Biochemist: How does a binder grip a stretch of beta strands where greasy side chains lie among lysines and an aspartate? It has to cover the nonpolar surface while accommodating the charges. That is the problem for a nanobody against sporulation protein YabP from a Clostridiales bacterium.

The target is: MEQNLNHGLKIEYGQGLTATAVTDVISFNDREVRVALNGGKRLHVFGENLKISGFNKQSGELRLSGFITAIKYLAQSVSAVKKLFK

The starting nanobody is: QVQLVESGGGSVQAGGSLRLSCAASGSTDDILMAGWFRQAPGKEREGVAALSLVLGKTYYADSVKGRFTVSLDNAKNTVYLQMNSLKPEDTALYYCAAGSTLGSGILRPEDYDYWGQGTQVTVSA

Structural biologist: Every structure and effect on binding here comes from computation, not experiment. Numbering runs sequentially along each chain, with no antibody scheme.

At the start, the binder's Leu32 in CDR1 rests against target Ile52. In CDR2, Val54 touches target Val25, and Leu55 covers target Val25, Ser27 and Phe28. In CDR3, Thr101 meets target Lys51, while Leu102 lies against target Phe28 and Ile52 and forms a backbone-to-backbone hydrogen bond with the latter. Each mutant is compared with its parent, the best design so far.

Biochemist: What does G103R+D111N do to the nanobody?

Structural biologist: Predicted affinity is much higher, and this becomes the parent. In CDR3, Gly103 only grazes target Phe28 and Lys51, whereas Arg103 packs against that lysine, perhaps gaining enough contact to offset their like charges. Position 111 has no lasting contact either way, and binder Leu55 loses target Phe28. Neither mutation can be credited alone.

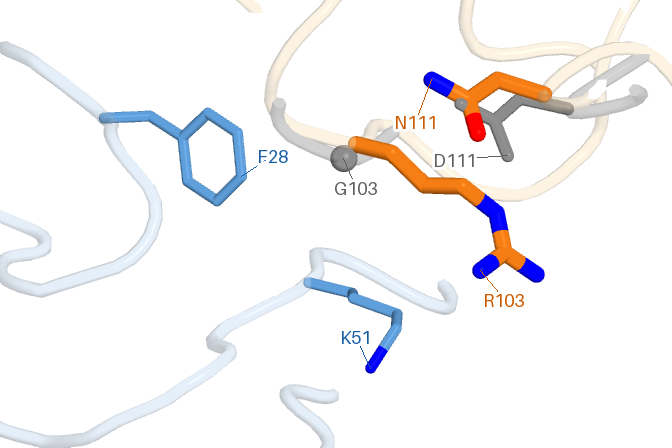
G103R+D111N is shown with target Phe28 and Lys51, with old side chains gray, new ones orange and target residues blue. Dashes in these pictures mark polar contacts in a single prediction; the description keeps to bonds found in a majority of the models.

Biochemist: And L53F+S104G?

Structural biologist: Predicted affinity is far lower. In the parent, Leu53 makes no steady target contact and Ser104 touches target Asp30. The mutant cannot be placed reliably on YabP. Phenylalanine might crowd CDR2, or glycine might loosen CDR3.

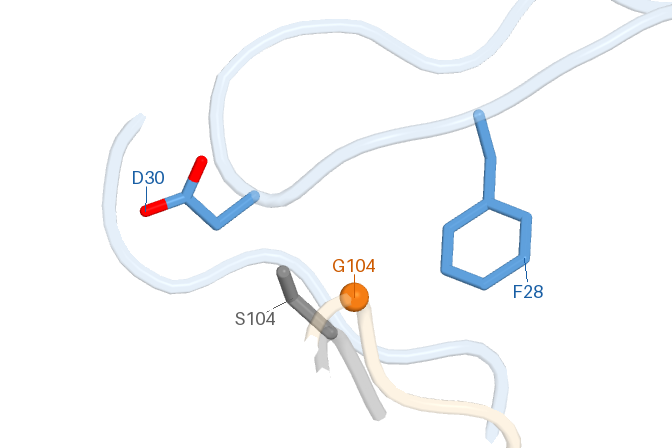
S104G is shown with target Phe28 and Asp30.

Biochemist: What about D30G+G56D+S104A?

Structural biologist: This mutant has higher predicted affinity, and all three mutations carry forward. Where Gly56 has no regular partner, Asp56 forms a salt bridge with target Lys57, a plausible but unisolated source of the gain. Ala104 touches target Asp30 just as serine does. The binder's own position 30 has no steady contact before or after.

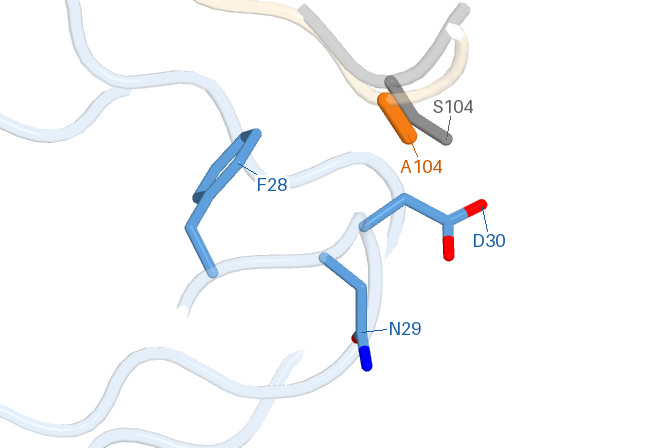
S104A is shown with target Phe28, Asn29 and Asp30.

Biochemist: How does T101I fare?

Structural biologist: Predicted affinity is essentially unchanged, so Thr101 stays. Isoleucine keeps the contact with target Lys51 and also reaches target Ser53. Extra hydrocarbon beside these polar residues seems to earn little.

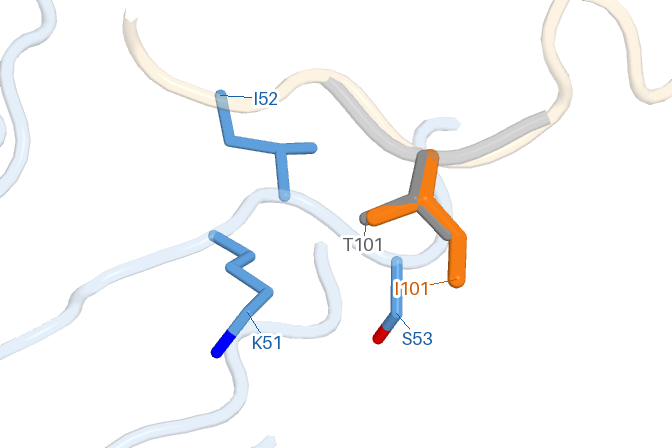
T101I is shown with target Lys51, Ile52 and Ser53.

Biochemist: And T101R, at the same position?

Structural biologist: That gives much lower predicted affinity, with no trustworthy model of the complex. Threonine sits against target Lys51, so a long, positive side chain may suffer crowding or repulsion. Binder Arg103 is accommodated beside the same lysine, suggesting that placement matters as well as charge.

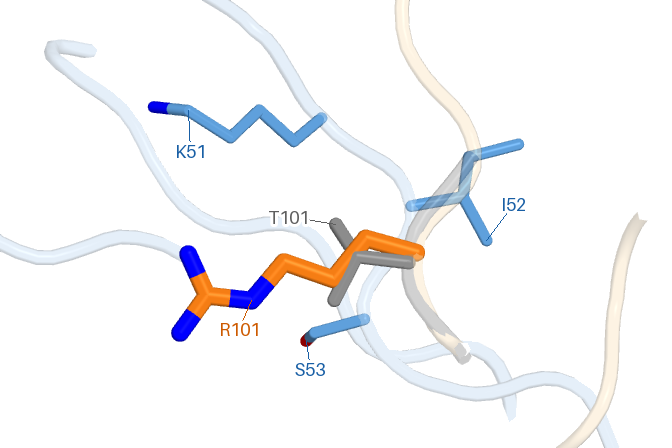
T101R is laid onto the parent's pose beside target Lys51, Ile52 and Ser53.

Biochemist: What happens with V54L+L55F?

Structural biologist: Predicted affinity is sharply lower. In this parent, Val54 nestles against target Val25, Ile52 and Phe55, and Leu55 against target Val25 and Ser27. Both replacements are hydrophobic but bigger and may overfill the space, though the mutant's position is too uncertain to tell.

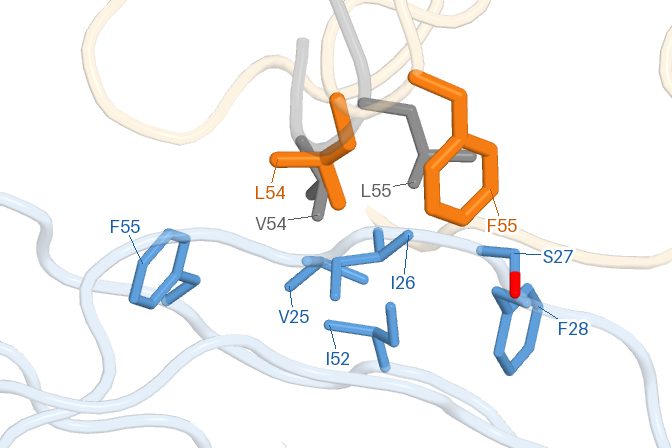
V54L+L55F is shown with target Val25, Ser27, Ile52 and Phe55.

Biochemist: And L55F alone?

Structural biologist: It too is far lower in predicted affinity. Leucine's contacts with target Val25 and Ser27 give way to an unresolved binding mode, so this mutation is damaging by itself. A flat, rigid ring apparently cannot stand in for leucine here. The effect of V54L alone remains unknown.

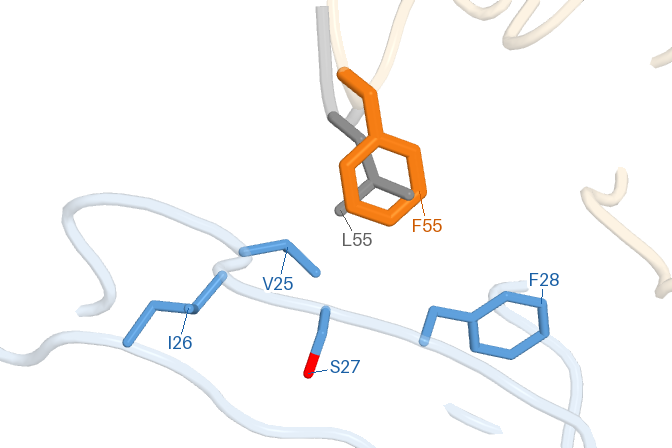
L55F is shown with target Val25, Ile26, Ser27 and Phe28.

Biochemist: What does L32E do in CDR1?

Structural biologist: Predicted affinity ends up much lower, and no dependable complex emerges. The parent's Leu32 covers target Ile52 and Gly54. Glutamate there would probably have to shed water against a surface with no charge to compensate it.

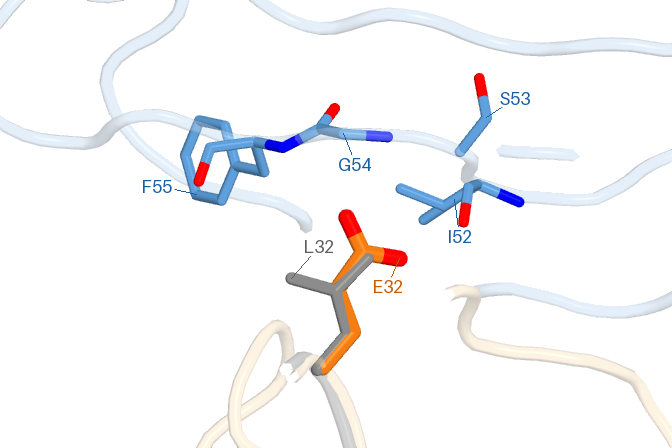
L32E is laid onto the parent's pose beside target Ile52, Ser53, Gly54 and Phe55.

Biochemist: How about L32F+L55V+L102F?

Structural biologist: Together they make predicted affinity far lower. Three packing leucines change at once: Leu32 on target Ile52 and Gly54, Leu55 on target Val25 and Ser27, and Leu102 on target Phe28 and Ile52. Without a credible placement, the blame cannot be divided, but staying hydrophobic is evidently not enough.

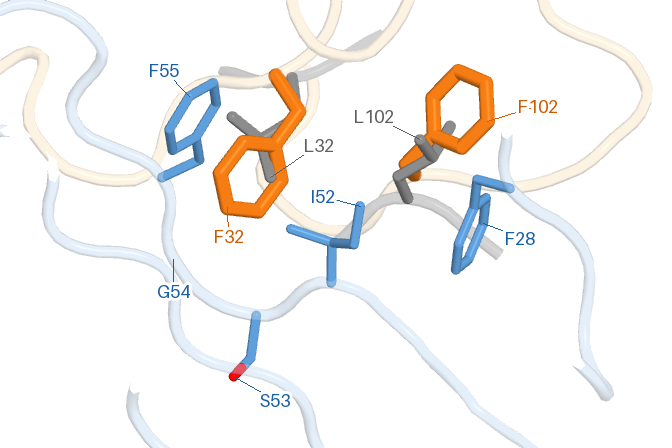
L32F+L102F is shown with target Phe28, Ile52 and Gly54.

Biochemist: And D56N+T101D+R103G?

Structural biologist: Predicted affinity is much lower, and the binding geometry is uncertain. The mutant removes the charge that pairs Asp56 with target Lys57 and changes both residues lying against target Lys51. An aspartate might be expected to attract that lysine, but any such benefit fails to rescue the combination.

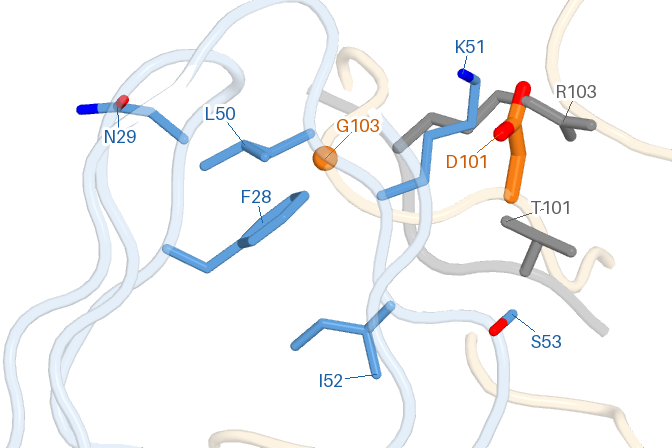
T101D+R103G is laid onto the parent's pose beside target Phe28, Lys51 and Ser53.

Biochemist: What comes of L53A+V54I?

Structural biologist: Far lower predicted affinity, with no convincing arrangement on the target. Isoleucine adds bulk where Val54 meets target Val25, Ile52 and Phe55. Binder Leu53 has no steady target contact but could support the loop, so either mutation may be responsible.

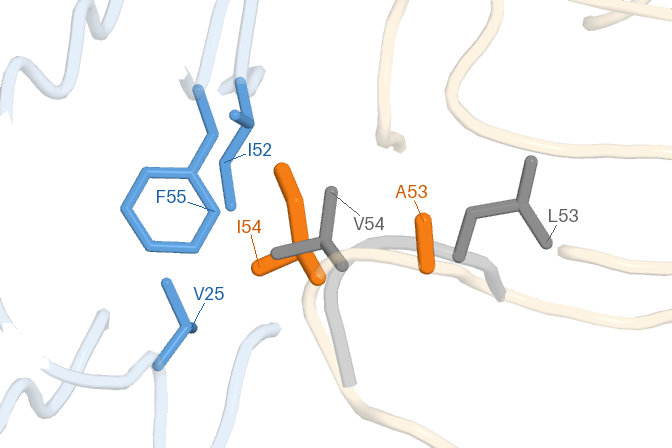
L53A+V54I is laid onto the parent's pose beside target Val25, Ile52 and Phe55.

Biochemist: What about L55I+L102V?

Structural biologist: Predicted affinity is much lower here as well. Ile55 keeps target Val25 and trades target Ser27 for Phe28. Val102 retains leucine's contacts with target Phe28 and Ile52, including the backbone hydrogen bond. These contacts hardly explain so large a loss; side chains that branch nearer the backbone may simply fit less snugly.

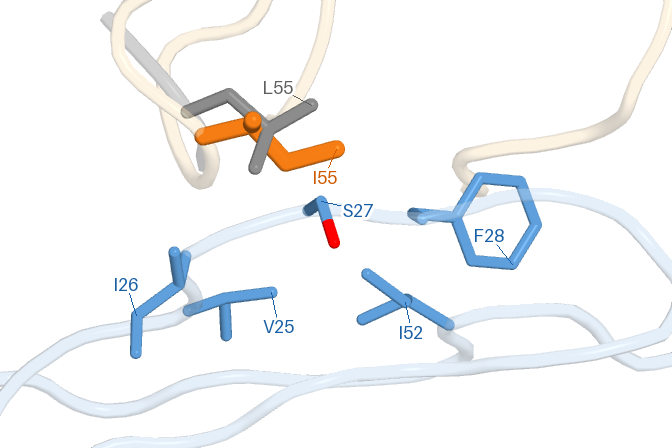
L55I is shown with target Val25, Ser27 and Phe28.

Biochemist: And G99S?

Structural biologist: Predicted affinity is higher, making this the new parent. Neither glycine nor serine at this CDR3 position touches the target consistently, so contacts offer no explanation. Serine may restrict the loop to a useful shape, but that is conjecture.

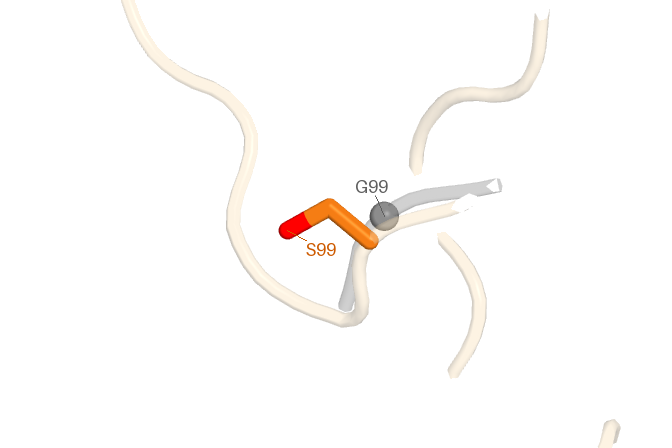
G99S is shown, with no target residue close enough to draw.

Biochemist: How does L32M+T101D compare?

Structural biologist: Its predicted affinity is lower. Met32 keeps target Gly54 but loses Ile52, and Asp101 touches target Ser53 instead of Lys51, forming no salt bridge. Binder Arg103 also has its charge near that lysine again. Lost packing and repulsion could both contribute.

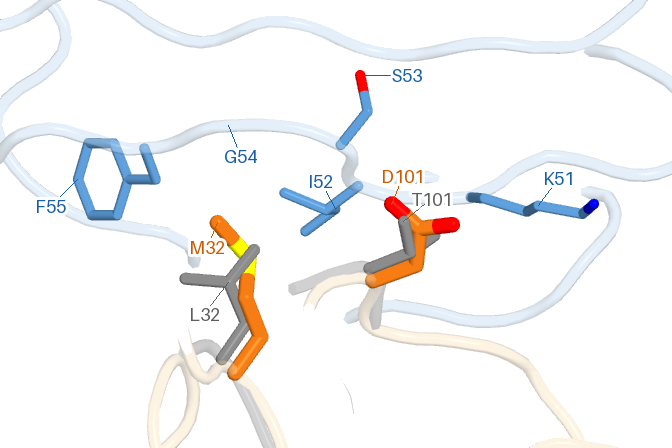
L32M+T101D is shown with target Lys51, Ile52, Ser53 and Gly54.

Biochemist: What does L32F+D56P give?

Structural biologist: Lower predicted affinity than the parent. Phe32 lies across target Ser53, Gly54 and Phe55, giving up leucine's contact with Ile52. Pro56 loses the salt bridge to target Lys57, and the charge of binder Arg103 approaches target Lys51. The ring can be accommodated, but its effect cannot be separated from the proline's.

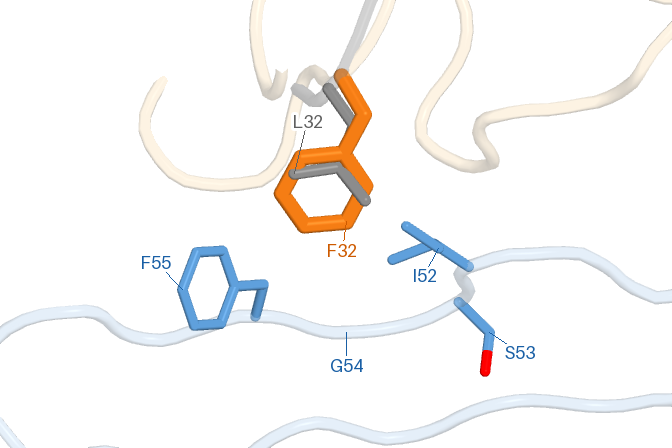
L32F is shown with target Ile52, Ser53, Gly54 and Phe55.

Biochemist: And L55A+A104G?

Structural biologist: Predicted affinity is far lower, and the nanobody finds no well-defined seat. Alanine is probably too short to cover target Val25 and Ser27 as Leu55 does. Glycine removes the side chain where Ala104 meets target Asp30 and may also make CDR3 more flexible.

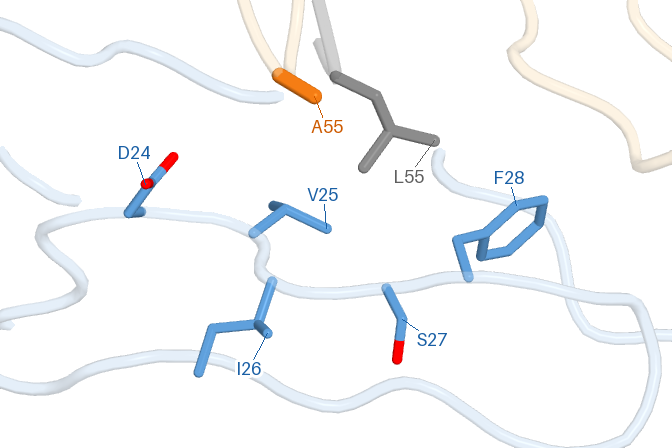
L55A is shown with target Val25, Ser27 and Phe28.

Biochemist: What about L32P+L55I?

Structural biologist: The pair has much lower predicted affinity, so the parent stands. Its leucines contact target Ile52 and Gly54 from CDR1 and target Val25 and Ser27 from CDR2, while the mutant's contacts cannot be assigned reliably. Proline may distort CDR1, and isoleucine may be the wrong shape for its site.

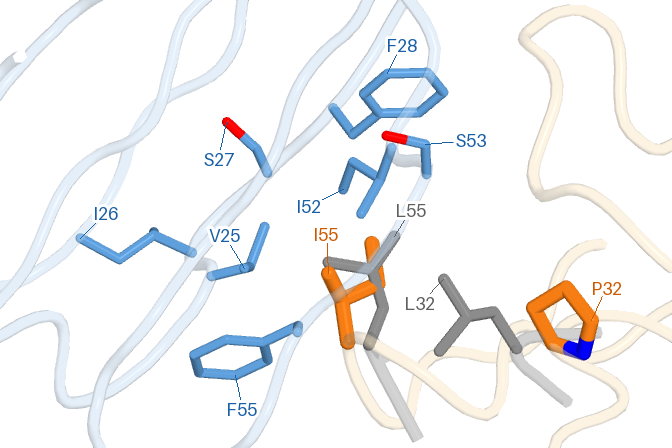
L32P+L55I is shown with target Val25, Ser27, Ile52 and Phe55.

Biochemist: Which design comes out best overall?

Structural biologist: The one carrying D30G+G56D+G99S+G103R+S104A+D111N, which has a confidently modelled interface and much higher predicted affinity than the start.

Its sequence is: QVQLVESGGGSVQAGGSLRLSCAASGSTDGILMAGWFRQAPGKEREGVAALSLVLDKTYYADSVKGRFTVSLDNAKNTVYLQMNSLKPEDTALYYCAASSTLRAGILRPENYDYWGQGTQVTVSA

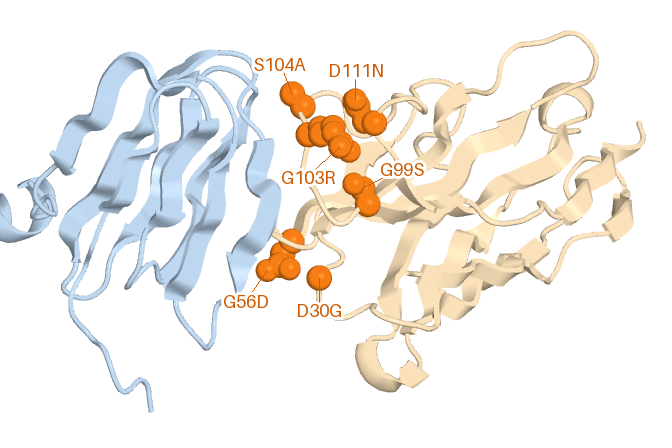
The whole final complex is shown with the target pale blue, the binder pale orange and side chains that differ from the start as orange spheres.

Biochemist: So what does this target want from a binder?

Structural biologist: The predictions favor an aliphatic core of a particular shape: Leu32 on target Ile52 and Gly54, Val54 on target Val25, Leu55 on target Val25 and Ser27, and Leu102 on target Phe28 and Ile52, with its backbone hydrogen bond. Every mutant that alters this core has lower predicted affinity, although only L32E and L55F are seen in isolation.

Around it, they favor an acidic residue at 56 facing target Lys57, uncharged threonine or isoleucine at 101 and arginine at 103 against target Lys51, and a small side chain at 104 beside target Asp30. The support for Asp56, Arg103 and Ala104 comes from combined mutations, whereas Ser99 helps on its own without a steady contact.

They disfavor a negative charge at 32, a phenyl ring at 55 and arginine at 101. With less certainty, they also argue against aspartate at 101, glycine at 104 and replacing Leu53. Overall, the predictions favor keeping the nonpolar core intact and seeking gains in the loop positions around it.